# Mutations in a minibinder against 3-dehydroquinate dehydratase

Target, 3-dehydroquinate dehydratase: MYVLNGPNIGRLGTREPEIYGSDSYADLVRLCETTGKELGVDVEVRQTDAEHEMLGWLHRAADERAPVVLNPGAWTHYNIAVRDACAMLTAPLIEVHITNVHKREQFRHTSVISAVATGAIIGLGLNGYALALRHLATS

Starting binder: HYNFSSVLDATDADAIEMAREALGITDDELAAFDSIRIHRLPPELSGSGEPYVVVVLRKAPNPDPDADPEKEENPGYQIHVFFDRDGEFIGIIR

Predicted starting complex, target first:
């Protein structure tokens, strides 16, 4: 299974902790890896600010028929190339958001990813990643 | 201030200047970013049915040459600046 994270997710813990909490990207990685071990599945956690790296990872996941947990970050709202790569996936895709984007600014309410995702987990903090992994392992 | 009737018709130069003004930064501060990209979302692709433009300013991770190996490197960041159909600033994601 792949856990893929878009722009600025690598700055968790220092970026607006009153909104995103004080947990770091290292804490996110540890949570996903611990959850994977508990479920008996291999979990690979990655983050990039570079679109081409994300596209490459999504293409690899499609070729491997691997499930994906994706937090697209800001790409959620505008990045058609990432959406199209998600549409190529051959296994389930769970879109994850740490905050409830529907309680924030109006421009955050629309996702170009959700139309091609299997489902979404929104506003449940880092635990949203663990919930997504549990769903994918048991379905 | 800008010569267009739709934000989708903004030139790259105008969109970049719109982002600089919305951020309240100088030309020197703008030049410190490693890349600037412009995404134009027509109504059929926007998800909301409204056209908009997003200007993306990227600063790559830049390991401090004096960094203590026990400390985290600067991971870099991106700033995403959103403009509505009329070219009005509607928000920032950072």
């Amino acid at each position: 299974m792949y856990v893929l994270n878009g722009p600025n997710i690598g700055r968790l813990g220092t970026r607006e902790p009153e909104i995103y909490g004080s947990d770091s990207y290292a804490d996110l990685v540890r949570l996903c890896e611990t959850t994977g071990k508990e479920l008996g599945v291999d979990v690979e956690v990655r983050q990039t600010d570079a679109e081409h790296e994300m596209l490459g990872w999504l293409h690899r996941a499609a070729d491997e028929r691997a499930p994906v947990v994706l937090n697209p970050g800001a790409w959620t709202h505008y990045n058609i190339a990432v959406r199209d790569a998600c549409a190529m996936l051959t296994a389930p895709l769970i879109e994850v958001h740490i905050t409830n984007v529907h309680k924030r600014e109006q421009f955050r309410h629309t996702s170009v990813i959700s139309a091609v995702a299997t489902g979404a987990i929104i506003g449940l903090g880092l635990n949203g990643y663990a919930l997504a992994l549990r769903h994918l392992a048991t379905s | 201030h800008y010569n267009f009737s739709s934000v989708l018709d903004a030139t790259d130069a105008d969109a970049i200047e719109m982002a600089r003004e919305a951020l309240g930064i100088t030309d020197d501060e703008l030049a410190a970013f490693d890349s600037i990209r412009i995404h134009r979302l027509p109504p059929e692709l926007s998800g909301s049915g409204e056209p908009y433009v997003v200007v993306v300013l990227r600063k790559a991770p830049n390991p401090d040459p004096d960094a203590d190996p026990e400390k985290e490197e600067n991971p870099g960041y991106q700033i995403h600046v959103f403009f509505d159909r009329d070219g009005e600033f509607i928000g920032i994601i950072r």

Nothing here has been assayed; all structures and effects on binding are a model's predictions.

## I92V

Binder Ile92, on strand 4, only grazes target Phe107 and Arg108. Shortening it to valine is predicted to leave binding as it is. Val92 makes a backbone hydrogen bond to target Arg108, which requires no particular side chain, and the missing carbon apparently matters little. The starting design remains the template, the best design so far and the basis of the next variant.

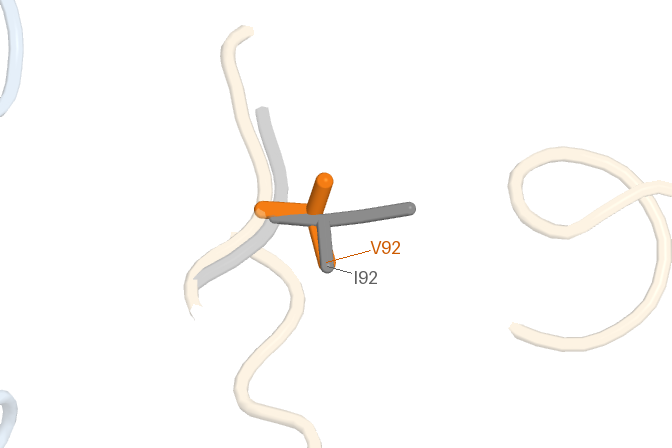
I92V, with the old side chain in gray and the new in orange; target residues, otherwise blue, are too distant to be drawn. Dashes in these pictures mark polar contacts in a single prediction; the discussion ignores those that don't recur across predictions.

## Q78S

Binder Gln78, on strand 3, rests against target Pro7 and Asp49 and hydrogen-bonds to the Asp49 backbone, while its own backbone bonds to target Asn8. With serine here, predicted binding is far tighter than the template's.

Ser78 keeps only the bond to Asn8, but binder Arg58 now bonds to the Asp49 backbone and lies against target Ala50. The shorter side chain may relieve crowding and let its neighbor settle onto the target. Q78S is carried forward.

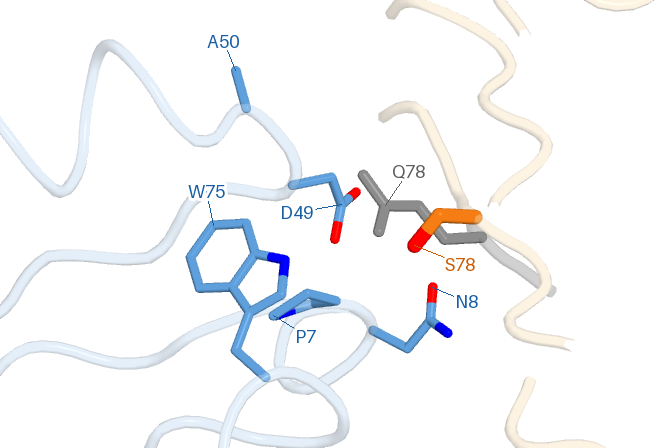
Q78S with target Pro7, Asn8, Asp49, Ala50 and Trp75.

## S48T

Ser48, in a binder loop, sits at the edge of contact with target Thr110. The S48T variant's modelled grip is no tighter or looser than before. Threonine adds a methyl group and does pack against Thr110, but so small a contact seems to be worth little. The template keeps serine.

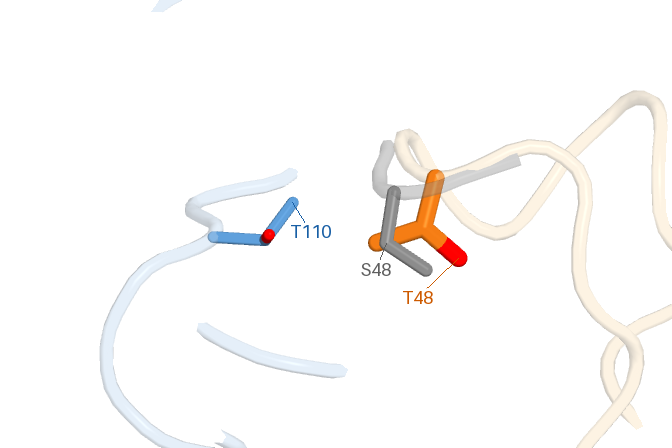
S48T beside target Thr110.

## S78A

Binder Ser78 holds target Asn8 through a backbone hydrogen bond. Removing its hydroxyl with S78A is predicted to disfavor binding. The bond to Asn8 survives, but binder Arg58 trades its hydrogen bond to the target Asp49 backbone for simple packing. Small size alone seems insufficient, and the hydroxyl may help organize this polar corner. Ser78 stays.

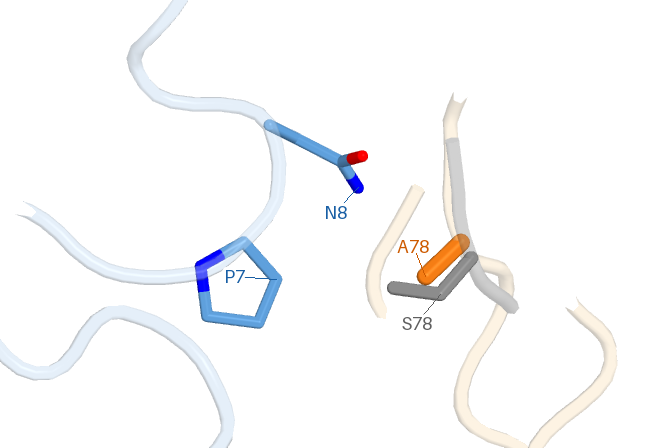
S78A with target Pro7 and Asn8.

## I93Y

Binder Ile93, on strand 4, nestles against target Ala74, Phe107 and Arg108. The computed effect of I93Y is unfavorable for binding. Tyrosine retains those partners, reaches target Gly73 and Arg15, and hydrogen-bonds to Arg15 and the Ala74 backbone. These added contacts do not explain the loss; fitting a rigid ring here may cost more than they return. The template is unchanged.

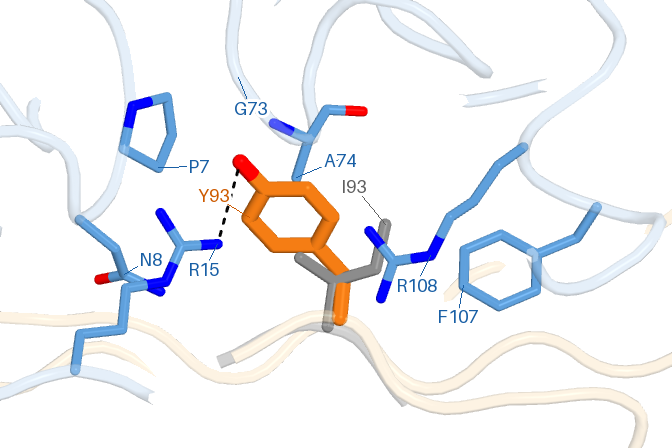
I93Y amid target Arg15, Gly73, Ala74, Phe107 and Arg108.

## L41W

Binder Leu41, on strand 1, leans on target Tyr78. In the L41W variant, the predicted interaction is weakened. Tryptophan still meets Tyr78, and binder Ile90 gains contact with target Phe107. However, binder Leu45 leaves target Ile80, and binder Tyr52 and Arg58 lose their hydrogen bonds to the target backbone. The bulky indole probably displaces the surrounding interface, and leucine is retained.

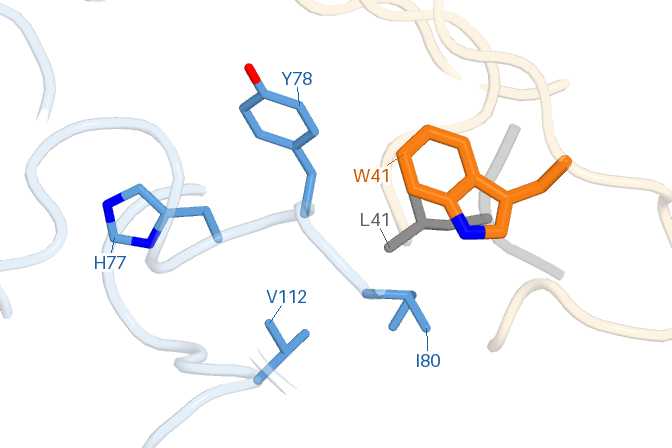
L41W with target His77, Tyr78, Ile80 and Val112.

## I93F

I93F puts a ring without a hydroxyl where binder Ile93 meets target Ala74, Phe107 and Arg108. The mutation weakens modelled binding. Phe93 keeps these contacts and adds target Gly73. Since tyrosine and phenylalanine both fall short, their shared aromatic bulk is a likelier cause than tyrosine's polarity. The template keeps the compact, branched isoleucine.

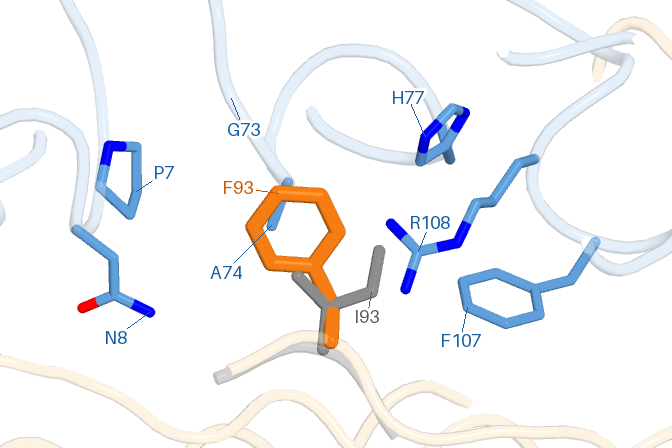
I93F near target Gly73, Ala74, Phe107 and Arg108.

## Y77H/H80L/G91Y

On binder strand 3, Tyr77 lies against target Arg11, while His80 contacts target Pro7, Ala74 and Tyr78 and hydrogen-bonds to the last. Gly91, on strand 4, brushes target Phe107. With Y77H/H80L/G91Y, binding is expected to be far looser than the template's.

The variant cannot be placed reliably on the target, so its contacts are unknown. Leucine cannot supply histidine's side-chain hydrogen bond, but the loss cannot be assigned to any one mutation. None is kept.

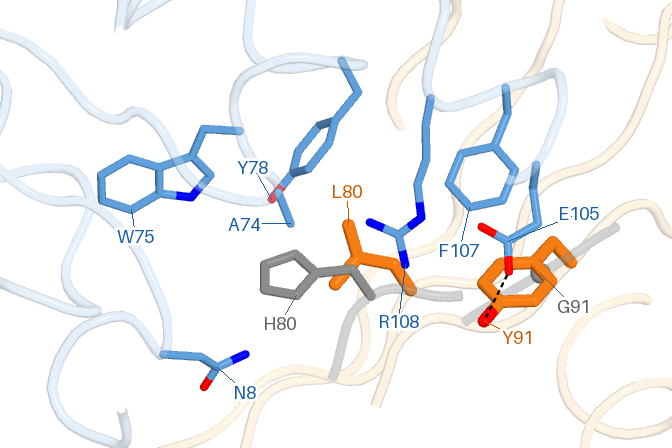
H80L and G91Y with target Ala74, Tyr78, Phe107 and Arg108.

## H80F

Binder His80, which touches target Pro7 and Ala74 and bonds to target Tyr78, now changes alone to phenylalanine. The variant's predicted grip is looser than before.

Phe80 covers the same residues without the hydrogen bond. Binder Tyr52, Val56 and Arg58 also lose contacts with target His77, Tyr78 and Ala50, respectively, although binder Ile90 gains target Phe107. Histidine's ring nitrogens plausibly fix an alignment that a hydrocarbon ring cannot. His80 stays.

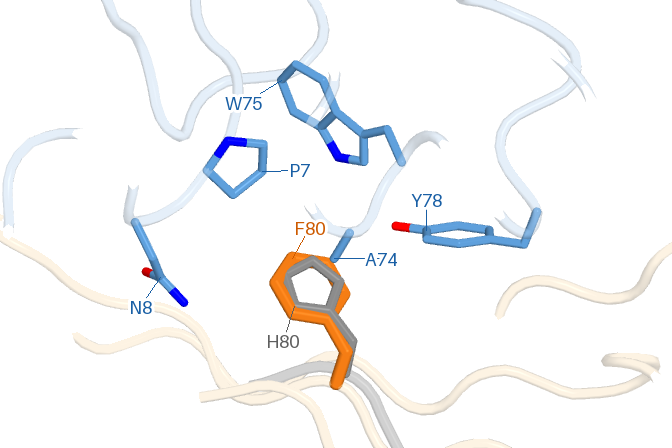
H80F with target Pro7, Asn8, Ala74, Trp75 and Tyr78.

## R94K

Arg94, the binder's last residue, hydrogen-bonds through its backbone to target Arg15. R94K has a neutral influence on computed binding. Lysine preserves both that bond and the positive charge, and binder Arg58 picks up packing against target Asp49. A main-chain contact probably accounts for the tolerance. The template keeps arginine.

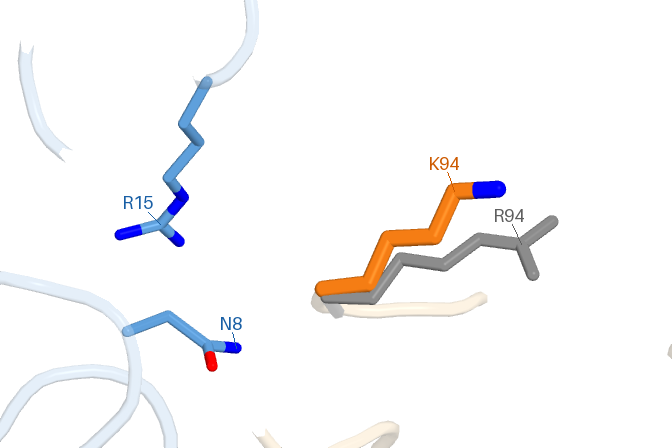
R94K beside target Asn8 and Arg15.

## P75M

Pro75, in a binder loop, makes only glancing contact with target Arg11 and Asp49. The predicted effect of P75M is favorable for binding.

Met75 packs against Arg11, and binder Glu72 gains a salt bridge to the same residue. A flexible, nonpolar methionine suits the hydrocarbon stem of arginine, and removing proline may also free the loop to bring the charges together. P75M joins Q78S in the template.

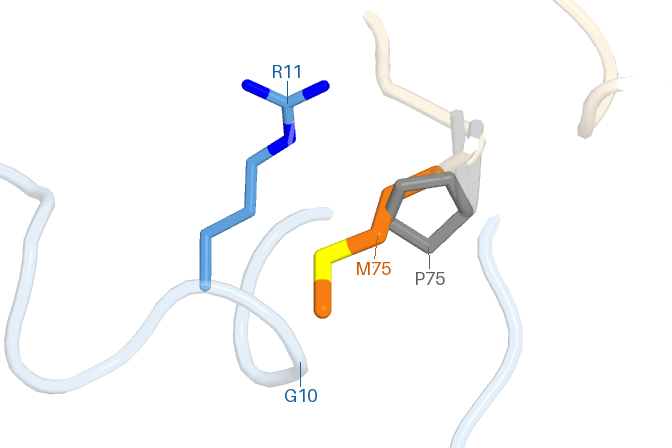
P75M with target Gly10 and Arg11.

## H80V

H80V places a short, branched side chain where binder His80 spans target Pro7, Ala74 and Tyr78. In this variant, the modelled interaction is greatly weakened. Valine still touches Ala74 and Tyr78 but loses both Pro7 and the hydrogen bond, and binder Ser48 slips from target Thr110. Together with H80F, this suggests that the position needs both the reach of a ring and its polarity. The template retains histidine.

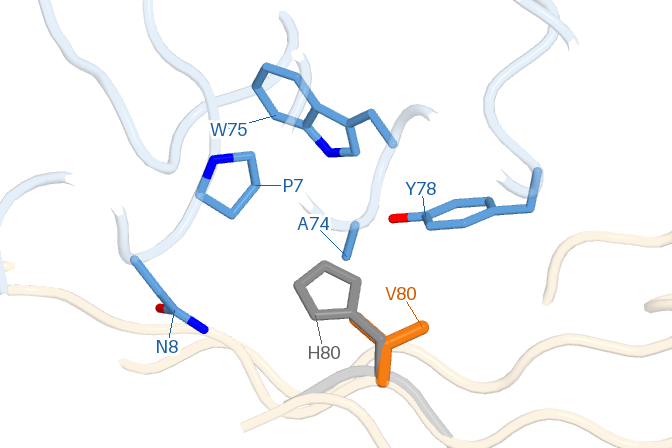
H80V with target Pro7, Asn8, Ala74, Trp75 and Tyr78.

## I92V with Met75 present

In the current template, binder Ile92 still only skirts target Phe107 and Arg108. I92V again leaves predicted binding as it is. This time valine is just as marginal a contact as isoleucine, which supports the view that this side chain lies outside the working interface. The mutation is not adopted.

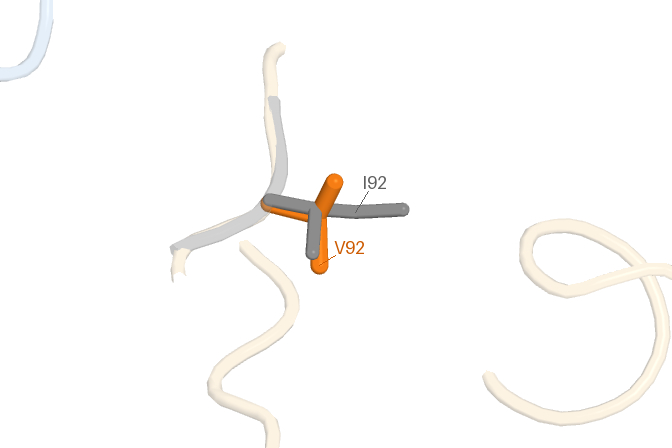
I92V, with no target residue near enough to be drawn.

## S78Y

S78Y replaces binder Ser78, whose backbone bonds to target Asn8, with a large aromatic residue. Predicted binding is far looser than the template's.

The tyrosine presses on target Asp49 and gives up the bond to Asn8. Binder Arg58, Tyr77 and His80 lose their packing against target Ala50, Arg11 and Pro7, respectively. New contacts from binder Tyr52, Ile90 and Arg94 do not compensate. As with glutamine, excess bulk is the likely problem, here enough to rearrange the interface. Serine is kept.

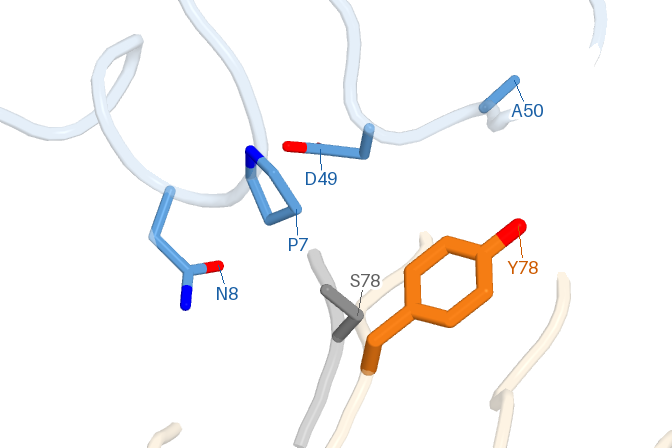
S78Y with target Pro7, Asn8, Asp49 and Ala50.

## R58L

Binder Arg58, on strand 2, bonds to the backbone of target Asp49 and rests on target Ala50. The R58L variant's computed grip is about the same as before. Leucine packs against Asp49 without a hydrogen bond, and binder Ser48 loses contact with target Thr110.

The arginine's bond thus appears replaceable, which cautions against explaining the results at binder position 78 through Arg58 alone. The template is unchanged.

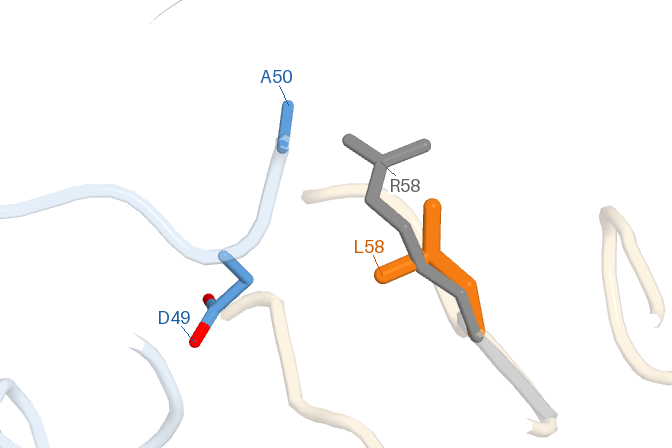
R58L beside target Asp49 and Ala50.

## G47P/Y52F/V56A

Gly47, in a binder loop, scarcely reaches target Thr110. On binder strand 2, Tyr52 hydrogen-bonds to the backbone of target His77, and Val56 touches target Tyr78. Together, G47P/Y52F/V56A is predicted to favor binding.

Pro47 packs against target Thr110 and Val112, while binder Ser48 loses its contact with Thr110. Phe52 gives up the hydrogen bond and lies against Tyr78, from which Ala56 largely withdraws. Proline may stiffen the loop while adding nonpolar surface, but this variant cannot separate the contributions. All three mutations enter the template.

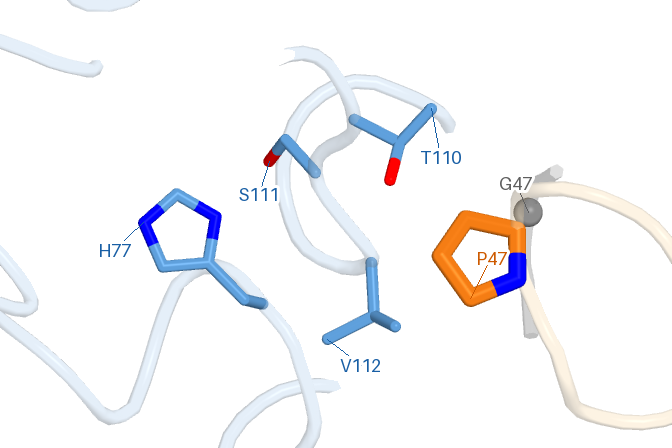
G47P with target His77, Thr110, Ser111 and Val112.

## F52Y

Binder Phe52 lies against target Tyr78, and F52Y restores its hydroxyl. The predicted effect is neutral for binding. Tyr52 keeps the packing and regains the bond to the target His77 backbone, perhaps only repaying the cost of taking the hydroxyl out of water. The preceding gain therefore probably comes from G47P, V56A or both. Phe52 stays.

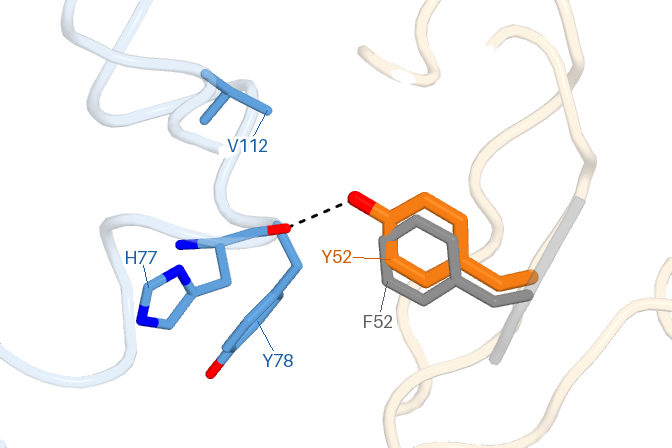
F52Y with target His77, Tyr78 and Val112.

## The final design and what the target wants

The best design in the series carries G47P/Y52F/V56A/P75M/Q78S. Its interface is modelled with confidence, and its predicted binding is far better than that of the starting design.

Final binder: HYNFSSVLDATDADAIEMAREALGITDDELAAFDSIRIHRLPPELSPSGEPFVVVALRKAPNPDPDADPEKEENMGYSIHVFFDRDGEFIGIIR

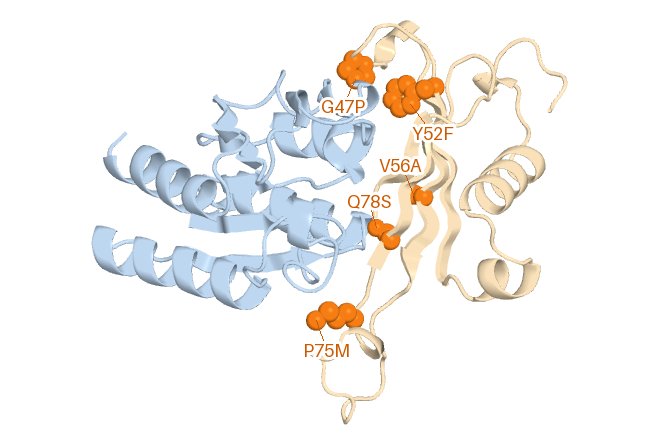
The final complex, with the target in pale blue, the binder in pale orange and side chains that differ from the start as orange spheres.

The predictions favor a binder that surrounds target Tyr78 with side chains from its strands, here His39, Leu41, Phe52, Val54, His80 and Phe82. Position 80 does best with histidine, which offers both a ring and a hydrogen bond. Aliphatic residues are preferred at binder position 41 and at position 93, which faces target Ala74, Phe107 and Arg108. Binder Arg37 adds a salt bridge to target Glu51, although no variant tests it.

Beside target Asn8, the predictions favor a small, polar serine at binder position 78. Methionine is preferred to proline at position 75, where it joins binder Glu72 and Tyr77 around target Arg11. Binder Pro47 and Ala56 are supported only in combination, and positions 48, 52, 58, 92 and 94 tolerate the substitutions tried.

The binder changes predicted to be worth avoiding are aromatic bulk at positions 41, 78 and 93, glutamine or alanine at 78, and nonpolar replacements for His80. On this surface, a side chain that fits appears to matter more than one that adds contacts.